The target is a phage-related protein from Deinococcus, or possibly one domain of it. The site combines a helix rich in arginine and lysine with a nearby strand and a loop of small residues.

Target sequence: MSDRELLWVGSSKQALLDMPEEVRREFGFVLRAVQQGQEHPSIKTWTGAAGVYEIRVNDPDSTYRTVYVANLPDAIYVLHAFQKKSMKGIKTSQRDKDMVRDGLGAARDHSRQVMAARATQAAPKRKEKKK

The starting design is a 94-residue helical minibinder: MEVPEEFLRKVARESFQALESGEADSEEIIEGSIWMLIFELEFPKELRKEVAKESEKFAKGVEFSSEEEVLEFLRELAEFQKKFLEEKLKEASQ

Co-folded model of the target and the binder:
Amino acid sequence: MSDRELLWVGSSKQALLDMPEEVRREFGFVLRAVQQGQEHPSIKTWTGAAGVYEIRVNDPDSTYRTVYVANLPDAIYVLHAFQKKSMKGIKTSQRDKDMVRDGLGAARDHSRQVMAARATQAAPKRKEKKK
Amino acid sequence: MEVPEEFLRKVARESFQALESGEADSEEIIEGSIWMLIFELEFPKELRKEVAKESEKFAKGVEFSSEEEVLEFLRELAEFQKKFLEEKLKEASQ
């Protein structure tokens, strides 16, 4: 079982690096589990686009911290990350939903390019028999 | 582009589990399905908001009592979006 590559869309890596060190370690642990194909209780499906998962690490200072990922053919993509202060009723804002969806679009475009390049570079040159 | 049936079954299962647990309501499941299919069918960025709006009208008032109902909805929504995309691509080539 091989580890999946981890790729970062836009400013998602910087957003995670801006979090406190112990939060970064917790996200790192969960992201590692995702790369290894393991389930983790902190990973949940995201309702803003099926096939996207959110990872949530709560609450040393009542700050809501979320990272969004997609498992694509070539890699696990970190689409967006944010932190917001609130214990009450704050859902993912429309702005954050839009950023996750924009990130997903970019990730899928990149993944398709990678997969197409891999097919043309690695494929045997005898595919002509396939009809 | 086609969406694999196995993927639709996985999404339907996950969506209905979220409904049963109360983590999502039907409107949230519909929204997530719309956007998932927009990306699976490879909609150009400039068409995504338009097809999302039309998909919301298509799905207005839909509710789910089972995983199979979610799966059937996904199939119908995929067909709706495919026809929309084909029409838009045909217009662009004329």

Its second helix lies across the target's Thr47–Ala50 loop and the helical face that carries Arg101 and Arg108. The structures and binding effects described here come from a prediction model, so they are informed guesses rather than measurements. All mutations are in the binder, and each variant is built on, and compared with, the best design so far.

## Variant 1: positions 9, 18 and 76

Arg9→Glu/Ala18→Leu/Glu76→Lys changes three residues with no steady target contact. Predicted binding is essentially unchanged, so the starting design stays. Leu18 only grazes the target's Thr47, and the other two still touch nothing.

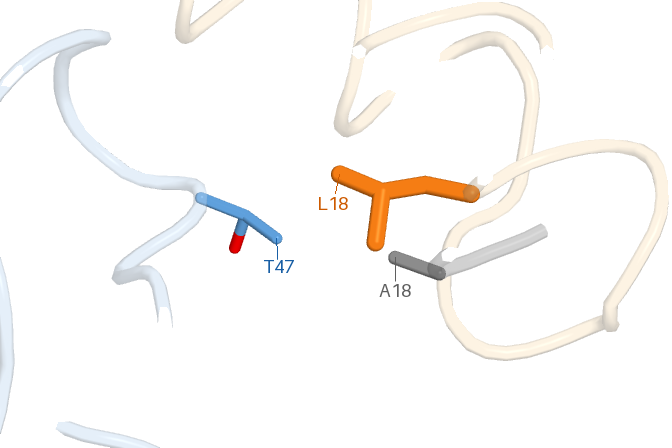
Ala18→Leu beside Thr47, with the old side chain in gray, the new one in orange and target residues in blue. Throughout, dashed lines are the polar contacts of just the one model drawn; a bond that most other predictions lack is treated as absent in the text.

## Variant 2: positions 10, 28, 42 and 48

Lys10→Ile/Glu28→Asp/Glu42→Tyr/Arg48→Lys alters a hydrogen bond to the target's Tyr53, salt bridges to its Lys91 and Arg112, and a faint contact with its Gly105. This is predicted to weaken binding greatly. The model cannot place the binder reliably, perhaps because several polar links are disturbed at once.

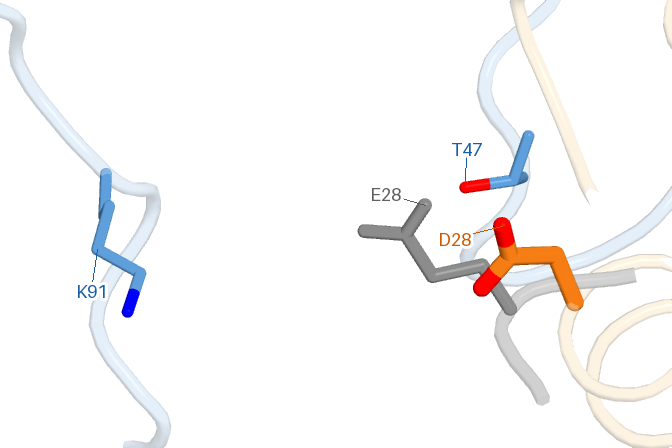
Glu28→Asp with the target's Thr47 and Lys91.

## Variant 3: positions 18, 20, 36 and 39

In Ala18→Lys/Glu20→Gln/Met36→Glu/Phe39→Leu, the first two residues make no steady contact. Met36 rests on the target's Ala50, and Phe39 on its Arg101, Leu104, Gly105 and Arg108. The variant is far less likely to bind, by the model, and has no dependable placement. Charging one hydrophobic contact while shrinking another may undermine the center of the interface.

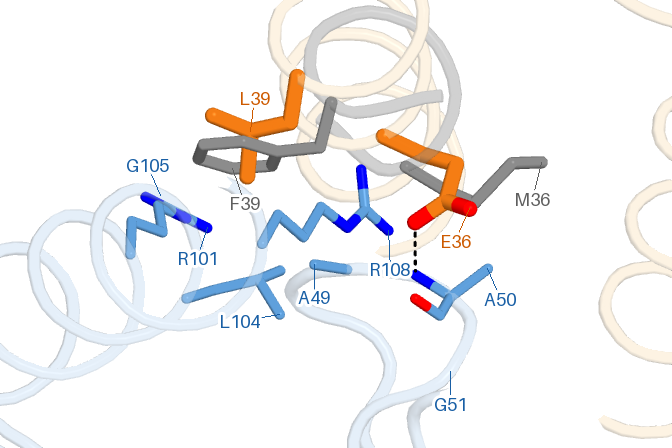
Phe39→Leu and Met36→Glu with the target's Ala50, Arg101, Leu104 and Arg108.

## Variant 4: positions 31, 40, 45 and 48

Glu31→Lys/Glu40→Asp/Lys45→Glu/Arg48→Lys involves two salt-bridging residues: Glu31 pairs with the target's Lys97 and Arg101, and Glu40 with its Arg108. Predicted binding is sharply reduced, and the binder's position becomes uncertain. Lys31 would face two positive charges, making repulsion a plausible contributor.

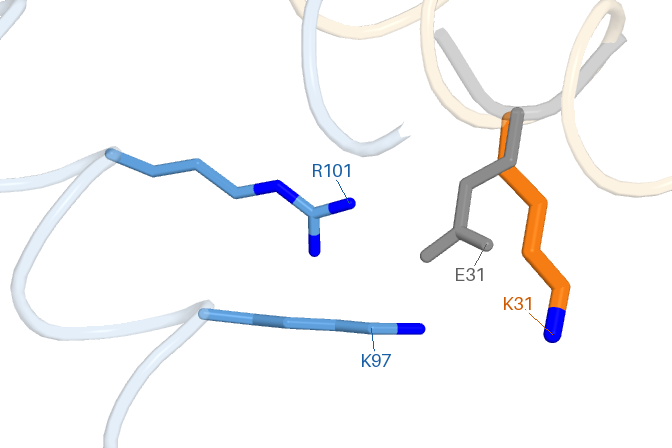
Glu31→Lys, laid onto the earlier design's pose, with the target's Lys97 and Arg101.

## Variant 5: positions 42 and 48

Glu42→Trp/Arg48→Trp replaces a loop residue that pairs with the target's Arg112 and a third-helix residue that brushes its Gly105. The pair is predicted to strengthen binding and is carried forward.

Trp42 lies against the target's Arg108 and Arg112, and Trp48 against its Arg101 and Gly105. The binder's Lys45 also gains a salt bridge to the target's Asp102. Tryptophan's broad ring suits arginine's flat, charged tip and hydrocarbon stem, which may outweigh the lost Glu42 salt bridge. The two mutations' shares cannot be separated.

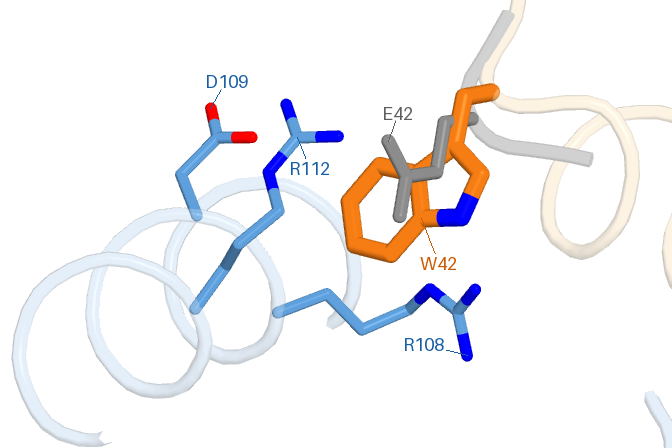
Glu42→Trp with the target's Arg108, Asp109 and Arg112.

## Variant 6: positions 11, 28 and 39

Val11→Ile/Glu28→Ala/Phe39→Trp changes a contact with the target's Ala50, light contacts with its Thr47 and Lys91, and the ring seated between its Arg101 and Arg108. This is expected to reduce affinity substantially. No reliable complex emerges, possibly because the larger residues crowd an already close fit.

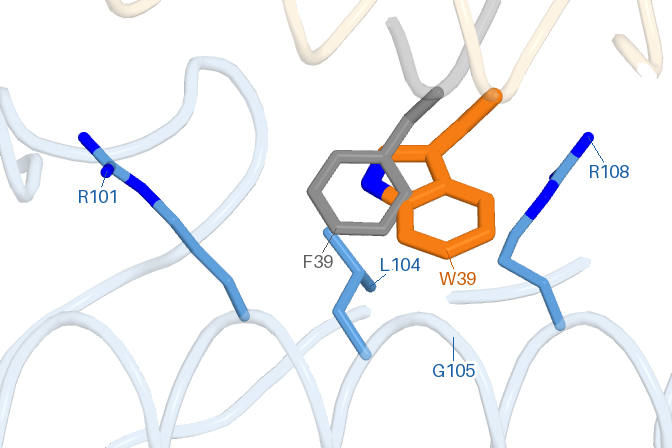
Phe39→Trp with the target's Arg101, Leu104, Gly105 and Arg108.

## Variant 7: positions 10, 18 and 26

Lys10→Leu/Ala18→Leu/Ser26→Glu changes residues that currently lack steady target contacts. Predicted binding is improved, and all three are kept. Leu18 meets the target's Thr45, and Trp48 now reaches its Asp102. The added packing may help, but Leu18 also appeared in variant 1 without a gain, so context or the other mutations probably matter.

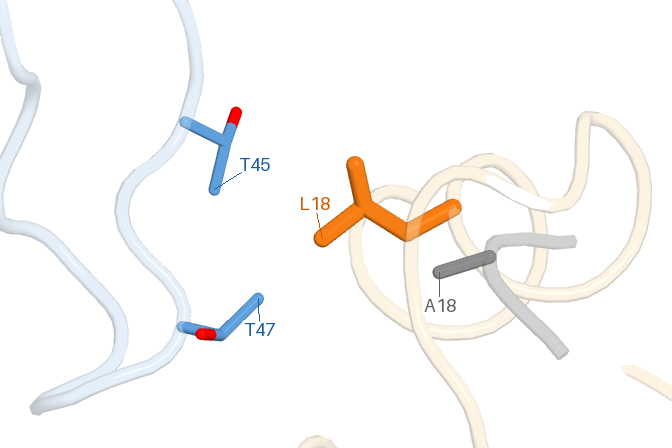
Ala18→Leu with the target's Thr45 and Thr47.

## Variant 8: positions 7 and 36

Phe7→Tyr/Met36→Gln changes a residue without steady contact and one resting on the target's Ala50. By the model, the variant is much less likely to bind. Gln36 still meets Ala50 and Tyr7 grazes it, but the first helix loses contacts with the target's Thr45, Ala50 and Tyr53. A polar amide may sit poorly against this alanine.

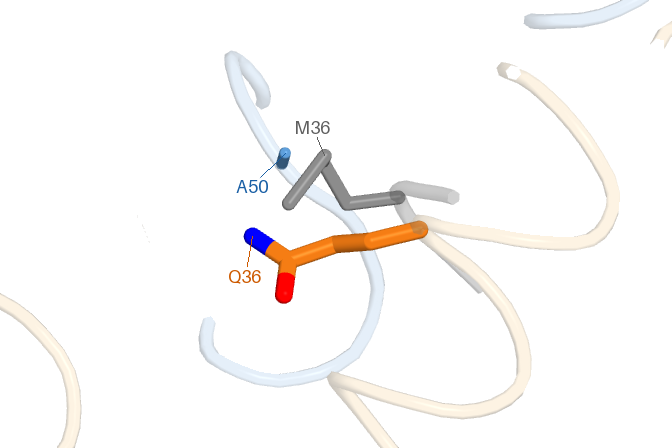
Met36→Gln with the target's Ala50.

## Variant 9: positions 36, 39, 42 and 48

Met36→Phe/Phe39→Asn/Trp42→Gly/Trp48→Arg replaces the methionine on the target's Ala50 and three rings along its arginine-rich helix. Predicted binding is greatly reduced, with no trustworthy placement. Losing so much aromatic packing is the likely reason.

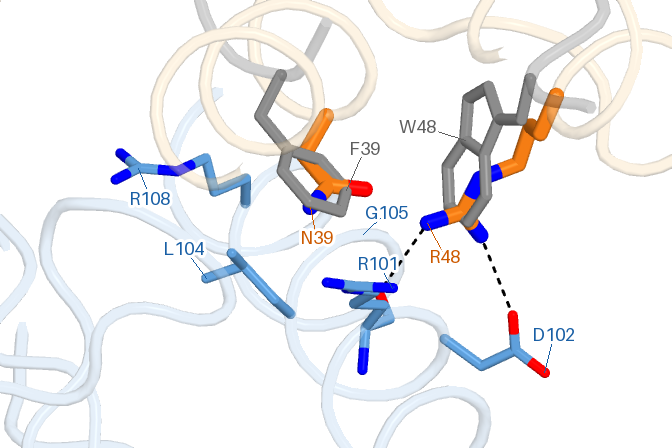
Phe39→Asn and Trp48→Arg with the target's Arg101, Asp102, Leu104 and Arg108.

## Variant 10: positions 36 and 48

Met36→Gln/Trp48→Arg alters contacts with the target's Ala50, Arg101 and Asp102. It is predicted to weaken binding considerably. Gln36 touches the target's Ala49 and Ala50, while Arg48 only skims its Gly105 and Asp109. The binder's Lys49 gains a salt bridge to the target's Asp98, which apparently cannot offset losing the ring and the same first-helix contacts as in variant 8.

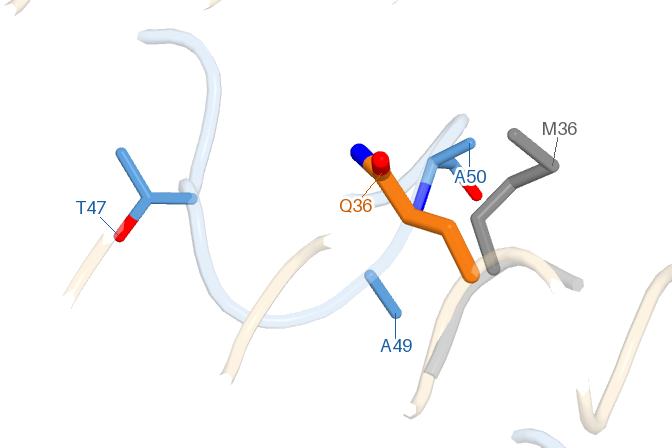
Met36→Gln with the target's Thr47, Ala49 and Ala50.

## Variant 11: positions 36 and 42

Met36→Glu/Trp42→Glu puts acids in place of residues touching the target's Ala50, Arg108 and Arg112. A large drop in affinity is expected, and the model finds no convincing arrangement. The starting design accommodated Glu42, so suspicion falls more on Glu36, a charge facing a nonpolar patch.

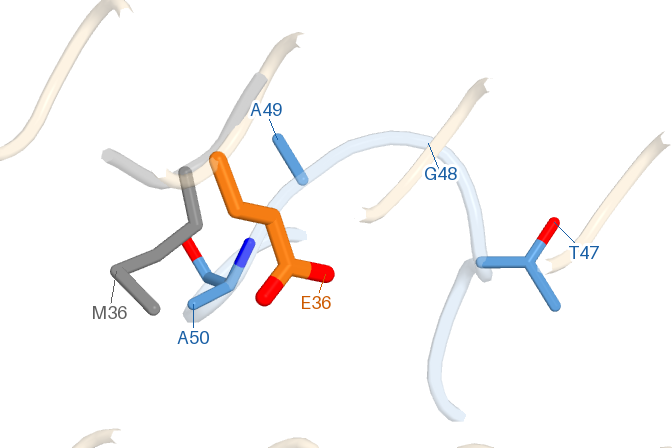
Met36→Glu with the target's Thr47–Ala50 loop.

## Variant 12: positions 39, 42 and 76

Phe39→Leu/Trp42→Glu/Glu76→Lys replaces both rings that touch the target's Arg108, plus a residue outside the interface. The variant is far less likely to bind, by the model, which cannot settle on a position for it. Neither leucine nor glutamate offers a broad aromatic face, which may explain the loss.

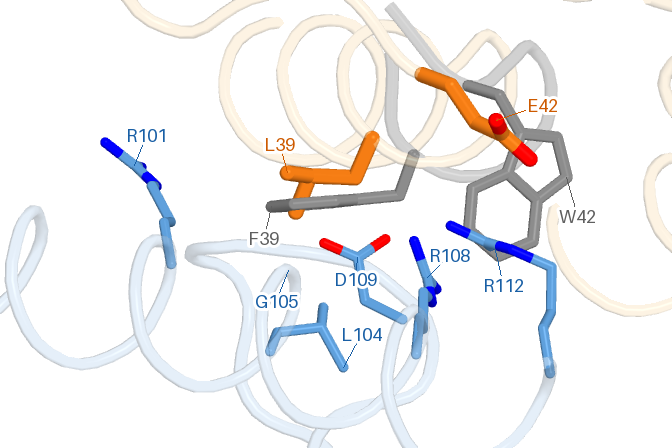
Phe39→Leu and Trp42→Glu with the target's Arg101, Leu104, Arg108 and Arg112.

## Variant 13: positions 32 and 42

In Gly32→Tyr/Trp42→Asp, the glycine makes backbone hydrogen bonds with the target's Thr47 and Ala50, and the tryptophan covers its Arg108 and Arg112. Predicted binding is much reduced. Asp42 pairs with Arg112 and Tyr32 touches the target's loop, but the backbone bonds and several first-helix contacts disappear. Glycine probably allows a close approach that tyrosine blocks.

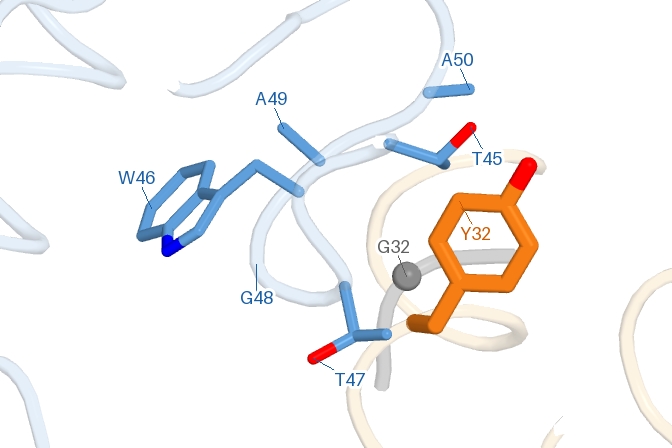
Gly32→Tyr with the target's residues Thr45 through Ala50.

## Variant 14: positions 7, 11, 15 and 63

Of the residues changed in Phe7→Tyr/Val11→Ala/Ser15→Arg/Glu63→Lys, only Val11 steadily touches the target, at Ala50. The set is expected to enhance affinity and becomes the best design so far.

Tyr7 takes over the Ala50 contact, perhaps using room left by the smaller Ala11. Arg15 lies against the target's Thr47 and hydrogen-bonds to its backbone, while Lys63 makes no steady contact. The binder's Asp25 now pairs with the target's Lys91, and Met36 forms a backbone hydrogen bond with its Gly48. Together these seem to outweigh lost contacts, including those with the target's Thr45 and Tyr53.

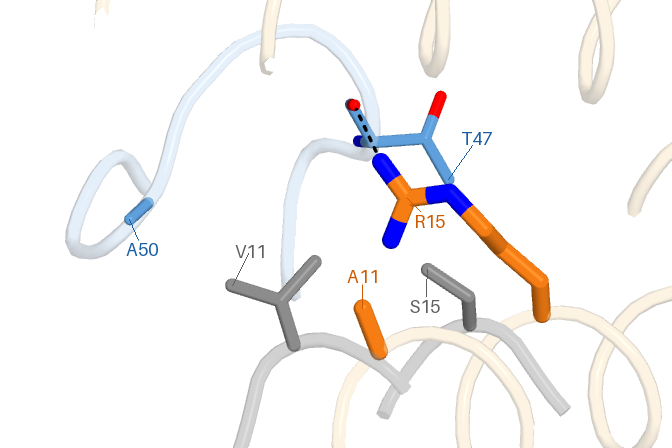
Ser15→Arg and Val11→Ala with the target's Thr47 and Ala50.

## Variant 15: positions 20 and 36

Glu20→Gln/Met36→Gln changes a residue without steady contact and the methionine now touching the target's Gly48 and Ala49. This is predicted to weaken binding. Gln36 shifts to the target's Ala50 and loses the backbone bond, while Tyr7, Arg15 and Glu28 lose packing. Glutamine may unsettle the fit around the loop.

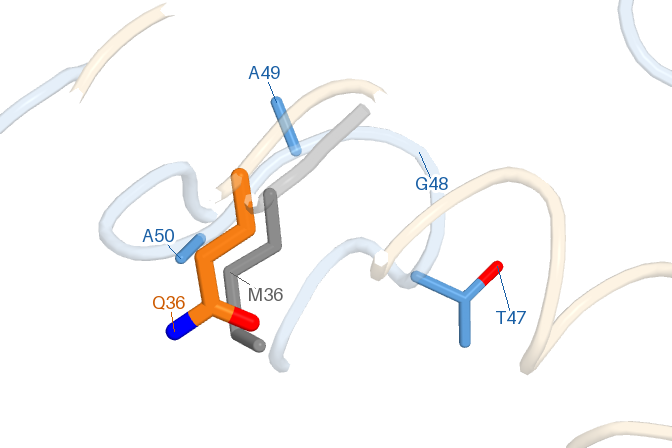
Met36→Gln with the target's Thr47–Ala50 loop.

## Variant 16: positions 36, 49 and 82

Met36→Gln/Lys49→Glu/Lys82→Arg combines the same loop-facing position with two that lack steady contacts. Predicted binding is sharply reduced. Gln36 again meets the target's Ala50. Glu40 gains a salt bridge to the target's Arg108, but Tyr7 and Arg15 lose packing and Asp25 loses its partner. The contacts do not clearly explain the larger drop.

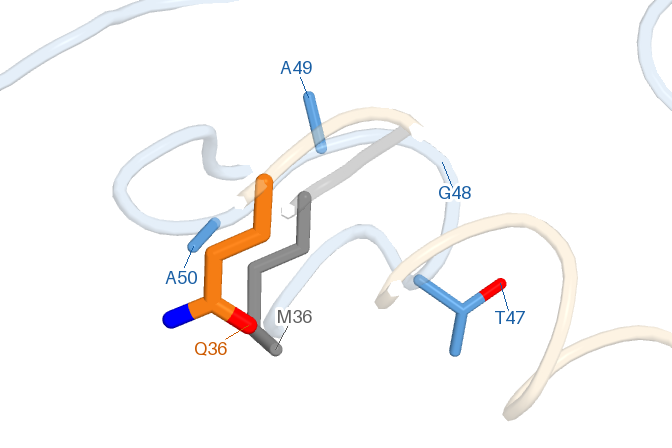
Met36→Gln beside the target's Gly48, Ala49 and Ala50.

## Variant 17: positions 14, 28 and 29

Glu14→Met/Glu28→Ile/Ile29→Tyr changes Glu28, which rests against the target's Lys91, and two residues that graze its Thr45 and Thr47. This is expected to reduce affinity greatly, and no reliable complex is found. Removing an acid near Lys91 or adding bulk near Thr47 could contribute.

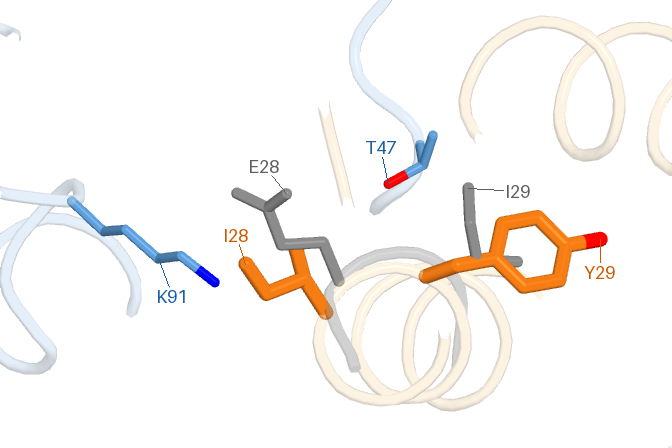
Glu28→Ile and Ile29→Tyr, laid onto the earlier design's pose, with the target's Thr47 and Lys91.

## Variant 18: positions 36 and 70

Met36→Gln/Val70→Ile pairs the residue on the target's Gly48 and Ala49 with a conservative change outside the interface. The variant is less likely to bind, by the model. Gln36 moves to the target's Ala50 and Glu40 pairs with its Arg108, while Arg15 and Glu28 lose packing. Gln36 is never tested alone, but this repeated pattern implicates it.

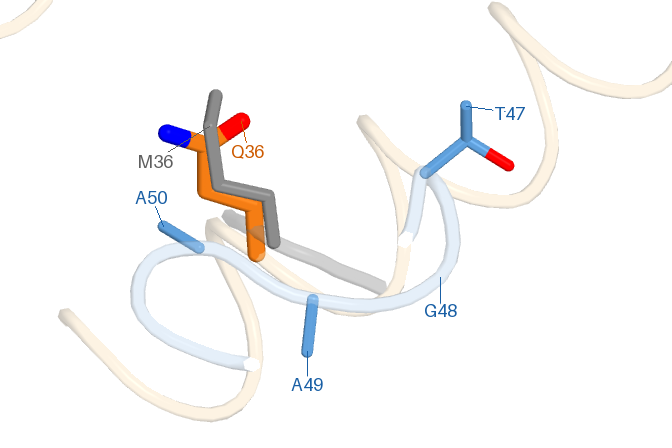
Met36→Gln with the target's Thr47, Gly48, Ala49 and Ala50.

## Variant 19: positions 14, 15, 18 and 28

Glu14→Phe/Arg15→Leu/Leu18→Phe/Glu28→Met changes residues facing the target's Thr45, Thr47 and Lys91. Predicted binding is greatly reduced, and the placement is uncertain. Leucine cannot make Arg15's side-chain hydrogen bond, and the added hydrophobic bulk may not suit this polar edge.

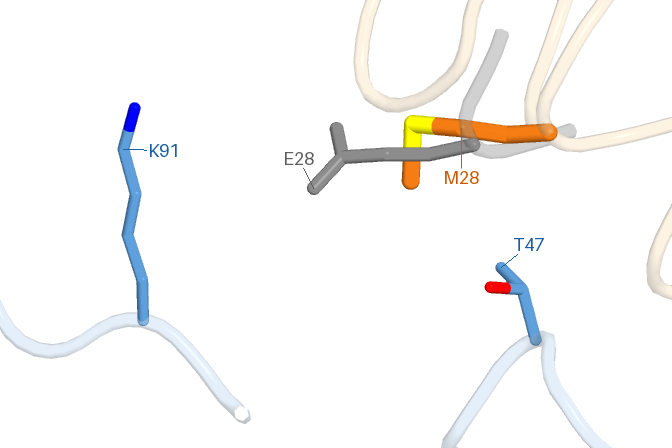
Glu28→Met with the target's Thr47 and Lys91.

## What this target wants

The best design overall is variant 14, which also carries the mutations from variants 5 and 7. It is predicted to bind far better than the starting design, with a confidently modelled interface.

Final sequence: MEVPEEYLRLAARERFQLLESGEADEEEIIEGSIWMLIFELWFPKELWKEVAKESEKFAKGVKFSSEEEVLEFLRELAEFQKKFLEEKLKEASQ

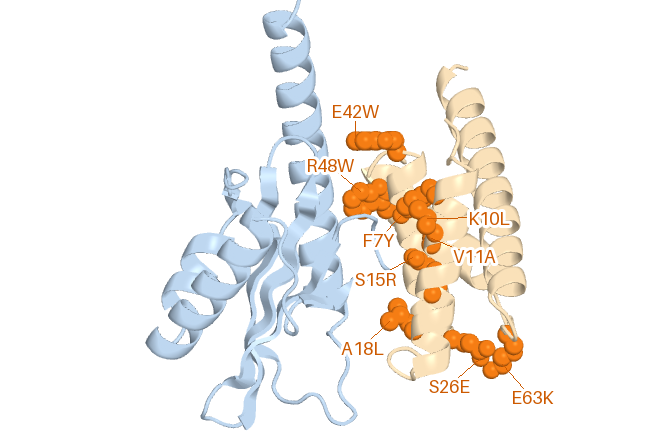
The final complex, with the target in pale blue, the binder in pale orange and side chains that differ from the start as orange spheres.

Along the target's helix, the predictions favor aromatic rings: Phe39 against Arg101, Leu104 and Arg108, Trp35 and Trp48 against Arg101, and Trp42 against Arg108 and Arg112. Complementary charges flank them, with the binder's Glu31 meeting Lys97 and Arg101, its Lys45 meeting Asp102, and its Asp25 and Glu28 beside Lys91.

At the target's Thr47–Ala50 loop, the predictions favor a close fit, with glycine at binder position 32, methionine at 36, tyrosine at 7 alongside alanine at 11, and a long hydrogen-bond donor such as arginine at 15.

They argue against polar or charged side chains at 36, bulk at 32, a positive charge at 31, replacing Phe39, and stripping the acid from 28 or the rings from 42 and 48. Because the mutations came in groups, these preferences are inferences from combinations rather than isolated effects.